# A minibinder for an archaeal Sjogren's syndrome/scleroderma autoantigen 1

The starting design is an 83-residue minibinder that lays its first helix across Sjogren's syndrome/scleroderma autoantigen 1 from an unclassified Candidatus Bathyarchaeota archaeon. All structures here are computed models of the two proteins together, and every binding outcome is predicted from them rather than measured.

Target sequence: MSDDTASVKRMADLLKAGATMLFEHCPQCGSPLFKLNDEVRCLTCDKRVVIVKTGDEIPDVSKADLLSDLEIMVLSKLREVSNYVQEETDVTKLTALGSLLATWLDVLEKVRKINKKSTL

Starting binder: NPYREFFVIFDGKRPPLPPDFPLSDDPLDRRSAEMMLRTAREAAKDAGAKDITEVYIARSKDDGAYYVVVKADGRTLNIRIAQ

On the binder's helix, Met35, Met36 and Thr39 cover a largely nonpolar target patch that includes Met11, Met21, Phe23 and Pro32. Binder Arg31 forms a salt bridge with target Asp4. The target's Phe23 is ringed by several binder side chains, and near the binder's C-terminus, Ala82 makes backbone hydrogen bonds to the same target loop.

## Step 1: D46H/A82I

Binder Asp46, on the helix, lies near the like-charged target Asp13, while Ala82 bonds to the backbone of target Met21 and Phe23. Together, the replacements are predicted to be strongly deleterious. The variant cannot be placed reliably on the target, and the effects of the two changes cannot be separated.

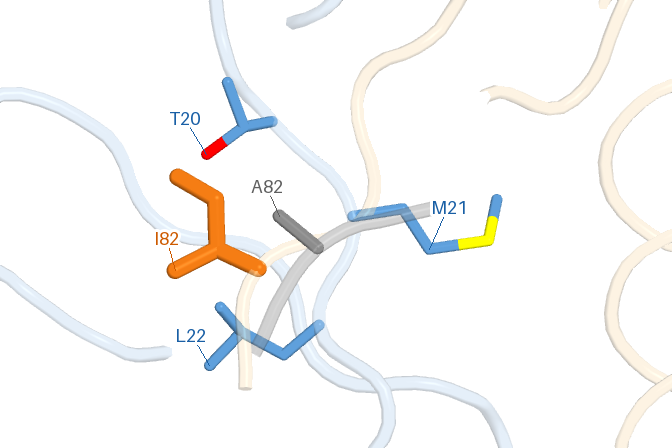
A82I beside target Thr20, Met21 and Leu22, with the old side chain gray, the new one orange and target residues blue. Throughout, dashed lines are the polar contacts of just the one model drawn; the text counts only contacts that most of the models share.

## Step 2: E42N

Glu42, on the binder's helix, rests against target Val8, Lys9 and Ala12. With asparagine there, predicted affinity decreases sharply, and no dependable binding mode emerges. Asparagine is shorter and uncharged, so it probably loses both the reach to this surface and the attraction to Lys9.

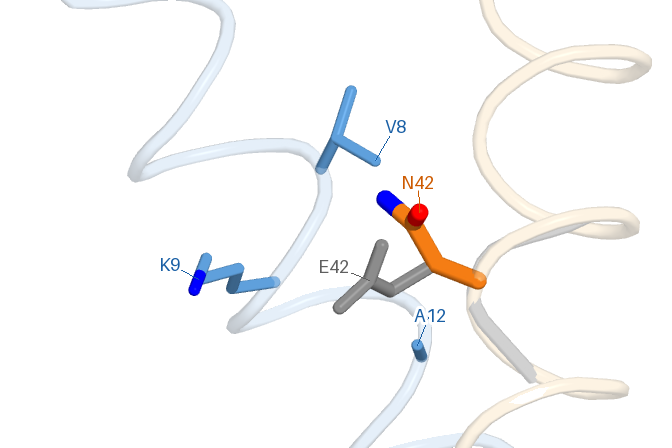
E42N laid onto the earlier pose, with target Val8, Lys9 and Ala12.

## Step 3: I81E

Ile81, in the binder's C-terminal loop, leans on target Phe23. The replacement is predicted to be deleterious. The binder adopts a different pose, in which Glu81 has no lasting contact with the target. A carboxylate is likely a poor substitute for a hydrocarbon against an aromatic ring.

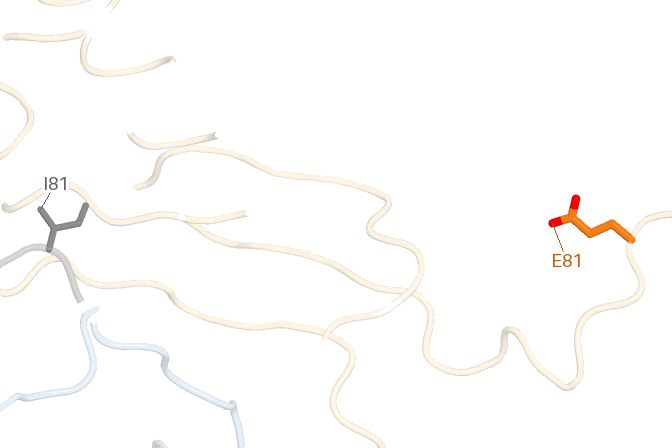
I81E, with the old binder laid onto the new pose and no target residue close enough to draw.

## Step 4: M35R

Binder Met35 sits mid-helix against target Met11, Ser31 and Pro32. Arginine brings a large decrease in predicted affinity and leaves the binder's placement uncertain. This mostly nonpolar site plausibly suits a flexible, uncharged chain and makes a charge costly to bury.

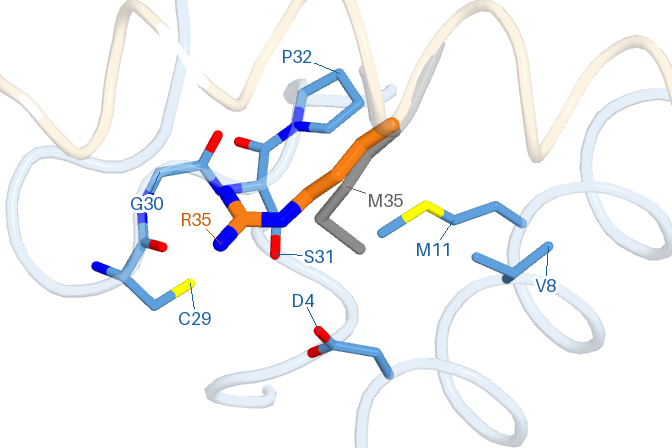
M35R laid onto the earlier pose, among target residues including Met11, Ser31 and Pro32.

## Step 5: F21Q

Phe21, in a binder loop, is another neighbor of target Phe23. The replacement is predicted to be neutral, so the starting design remains the running best. The pose shifts and Gln21 makes no steady contact. Binder Pro22 and Leu28 also lose their contacts, while Thr39 gains one with target Leu15. This aromatic pairing appears dispensable, perhaps because other side chains cover Phe23.

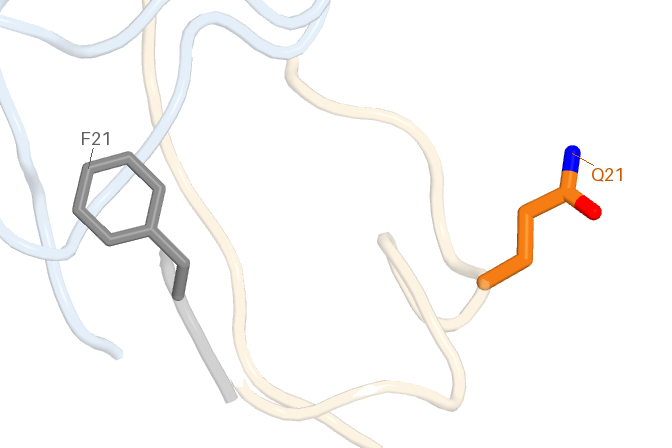
F21Q, with the old binder laid onto the new pose and no target residue within drawing range.

## Step 6: L28F

Leu28, near the start of the binder's helix, touches target Cys29 and Gly30. Predicted affinity increases with phenylalanine, and L28F becomes the running best. The pose shifts, bringing binder Arg31 against target Gly30 and parting binder Met36 from target Phe23. Phe28 itself holds no consistent contact in this model, so the contacts do not readily explain the gain.

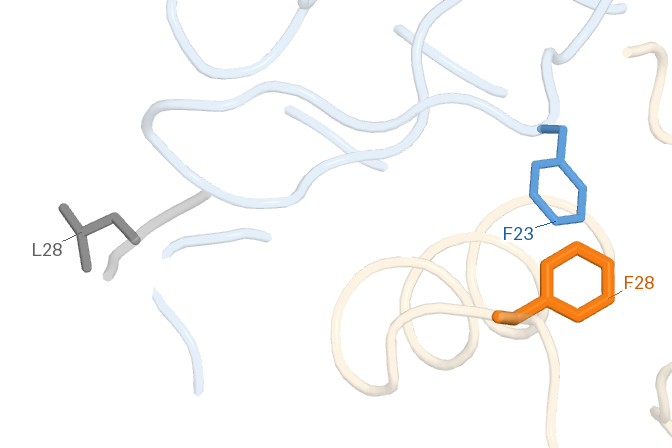
L28F near target Phe23, with the old binder laid onto the new pose.

## Step 7: F7Y

In the running best, Phe7 on the binder's first strand makes backbone hydrogen bonds to target Arg48 and Val50. It also nestles among target Cys26, Pro27, Gln28, Cys45, Lys47 and Val49. Adding a hydroxyl leaves predicted affinity about the same, and the change is not kept. Tyr7 retains the backbone bonds and most neighbors but loses Gln28 and Cys45, while binder Pro27 picks up target Phe23. Either aromatic ring seems to serve.

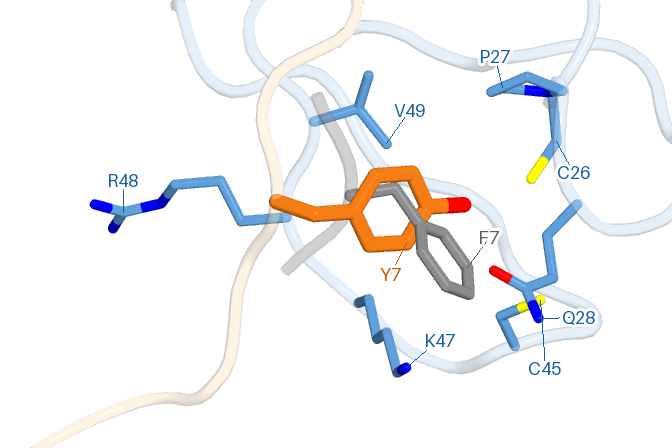
F7Y with target Cys26, Pro27, Gln28, Cys45, Lys47, Arg48 and Val49.

## Step 8: R38Q

Arg38, on the binder's helix, now forms a salt bridge with target Asp4 and lies against Val8. Glutamine is predicted to be deleterious. It keeps the Val8 contact but cannot form the salt bridge, which suggests that the positive charge is what is missed.

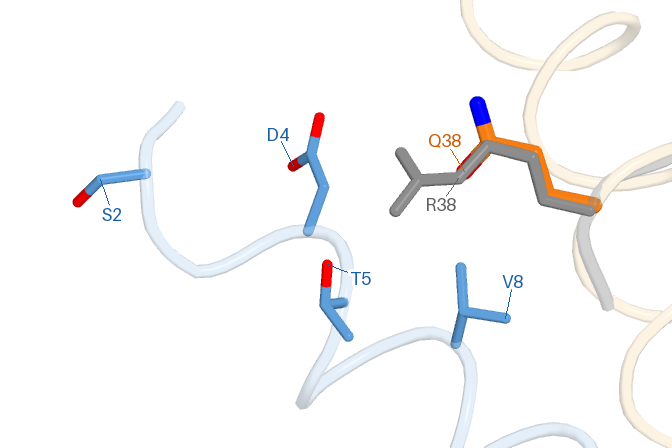
R38Q with target Ser2, Asp4, Thr5 and Val8.

## Step 9: D46N

Binder Asp46 still sits near target Asp13, and this time it is replaced alone. The change is predicted to be neutral and is set aside. Asn46 only grazes target Ala12 and Asp13, and binder Pro27 again meets target Phe23. Any repulsion between the aspartates is probably weak at this edge of the interface.

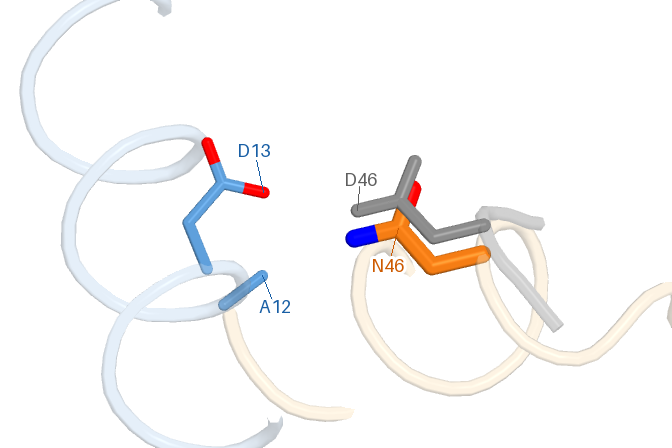
D46N with target Ala12 and Asp13.

## Step 10: A82V

Binder Ala82 holds target Met21 and Phe23 through its backbone. With valine, predicted affinity decreases. Val82 keeps both backbone contacts and adds contacts with target Thr20 and Leu22, so no lost interaction accounts for the result. A branched side chain may fit awkwardly here, which would also be consistent with the isoleucine in step 1, although that came with another change.

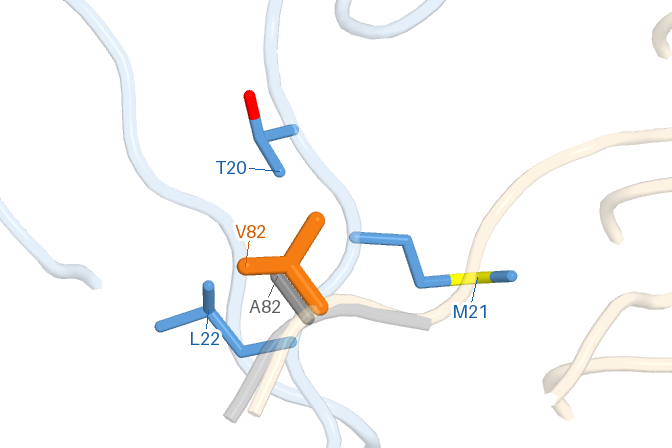
A82V with target Thr20, Met21 and Leu22, the old binder laid onto the new pose.

## Step 11: G12E

Gly12, in the loop after the binder's first strand, brushes target Glu24 and Ile51. Predicted affinity is essentially unchanged, and glycine stays. Glu12 finds no stable partner, while the contact between binder Pro27 and target Phe23 recurs. The new side chain presumably remains in solvent.

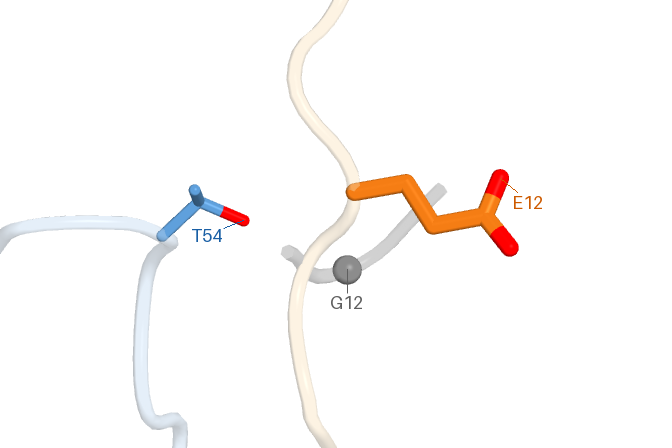
G12E near target Thr54, with the old binder laid onto the new pose.

## Step 12: A43F

Ala43, late in the binder's helix, only just reaches target Ala12 and Leu15. Phenylalanine is predicted to be beneficial, making L28F/A43F the running best. The pose shifts, Phe43 settles against target Leu15 and Lys16, and binder Pro27 contacts target Phe23. The ring likely covers nonpolar surface that a methyl group leaves open, including the hydrocarbon part of the lysine.

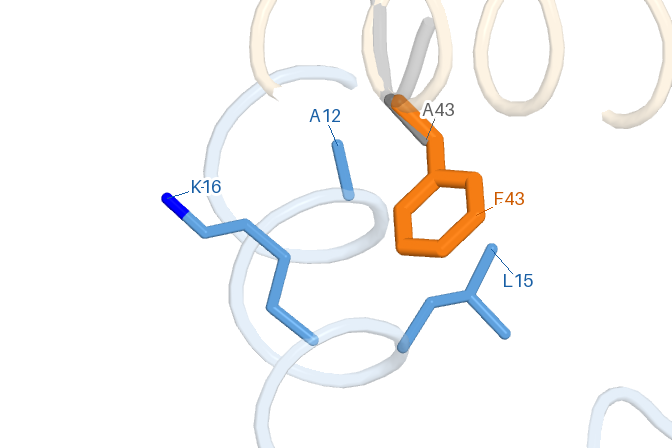
A43F with target Ala12, Leu15 and Lys16.

## Step 13: E42K

In the running best, binder Glu42 contacts target Val8, Lys9 and Ala12 and forms a salt bridge with Lys9. Reversing its charge is predicted to be strongly deleterious, and the complex has no reliable model. Lysine would put a positive charge beside Lys9. Since neutral asparagine also fares badly, losing the glutamate may matter as much as any added repulsion.

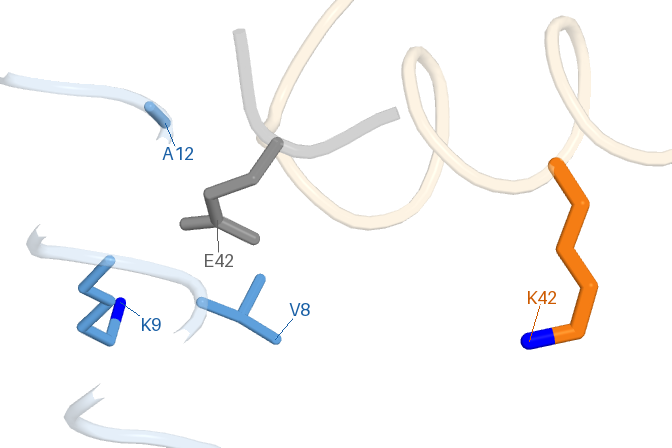
E42K laid onto the earlier pose, with target Val8, Lys9 and Ala12.

## Step 14: D29Q/G64D

Asp29, on the binder's helix, rests on target His25, while Gly64 on its third strand has no regular target contact. Predicted affinity increases, and both replacements join the running best. Gln29 lightly touches target Phe23 and His25, and Asp64 remains out of contact. As the pose shifts, binder Phe6 gains target Arg48, Phe7 gains Gln28 and Cys45, and binder Pro27 and Phe28 lose target Phe23. Closer seating of the first strand may help, but neither replacement can be credited alone.

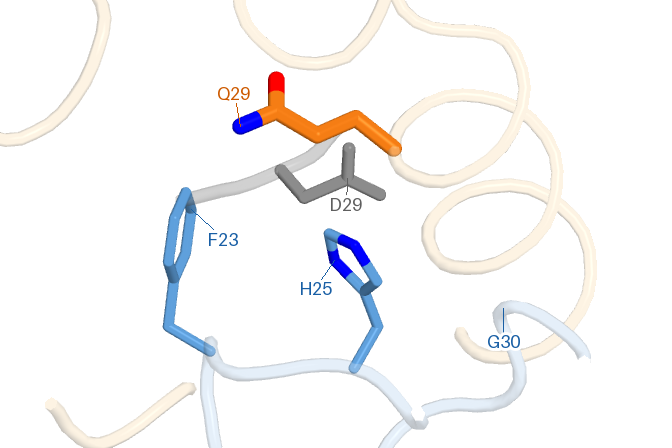
D29Q with target Phe23, His25 and Gly30.

## Step 15: R80Q

Arg80, on the binder's fourth strand, has only a glancing contact with target Met21. The replacement is predicted to be neutral and is not carried forward. Gln80 makes the same faint contact, and elsewhere binder Asp46 gains a salt bridge with target Lys9. The charge at position 80 seems to matter little.

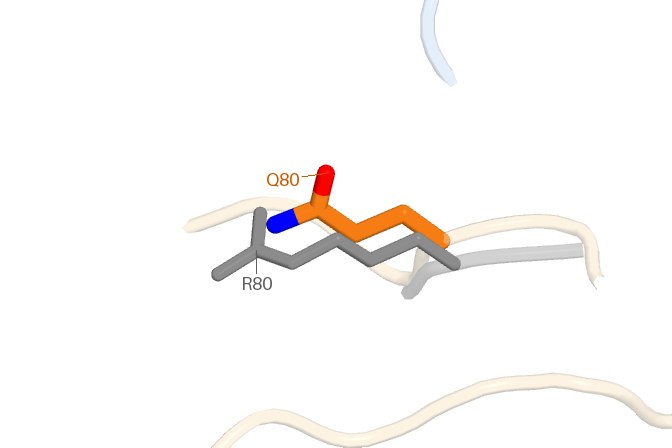
R80Q, with no target residue near enough to draw.

## Step 16: R14W

Arg14, in a binder loop, forms a salt bridge with target Glu24 but also lies near the positive Lys53. Tryptophan makes no appreciable difference to predicted affinity, so arginine stays. Trp14 spreads over target Glu24, Ile51 and Lys53, while binder Phe7 loses Gln28 and Cys45 and binder Asp11 no longer sits near Glu24. New packing and reduced repulsion may roughly offset the lost interactions.

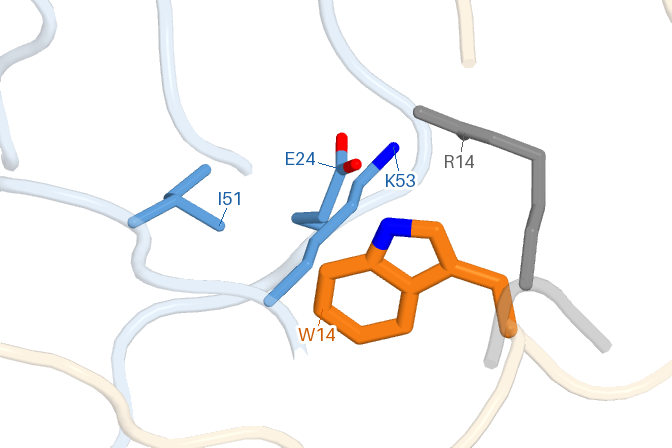
R14W with target Glu24, Ile51 and Lys53.

## The final design: L28F/D29Q/A43F/G64D

The overall best comes from step 14, with a confidently modeled interface and much higher predicted affinity than the start.

Final binder: NPYREFFVIFDGKRPPLPPDFPLSDDPFQRRSAEMMLRTAREFAKDAGAKDITEVYIARSKDDDAYYVVVKADGRTLNIRIAQ

Binder Phe28 now lies along target His25 and Pro27 through Gly30. Binder Phe7, Ile9 and Asp11 make backbone hydrogen bonds along target Arg48, Val50, Val52 and Thr54, a pairing not seen in the starting interface.

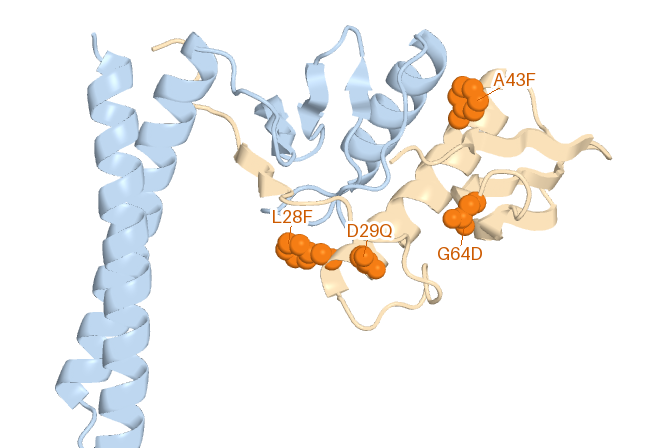
The final complex, with the target pale blue, the binder pale orange and side chains that differ from the start as orange spheres.

## What this target wants from a binder

The predictions favor a binder helix with methionine at 35 against target Met11 and Pro32, glutamate at 42 beside Lys9, and phenylalanine at 28 and 43, the latter covering Leu15 and Lys16. They prefer arginine to glutamine at 38, although its salt bridge to target Asp4 is not present in every model. Gln29 and Asp64 are supported only as a pair.

Outside the helix, the models favor a nonpolar residue at binder position 81 against target Phe23 and a small one at 82. The first strand pairs with the target's backbone and accepts either phenylalanine or tyrosine at 7. Positions 12, 14, 21, 46 and 80 each tolerate a replacement made alone. The predictions argue against putting a charge at 35 or 81, giving up the glutamate at 42, or adding a branched side chain at 82.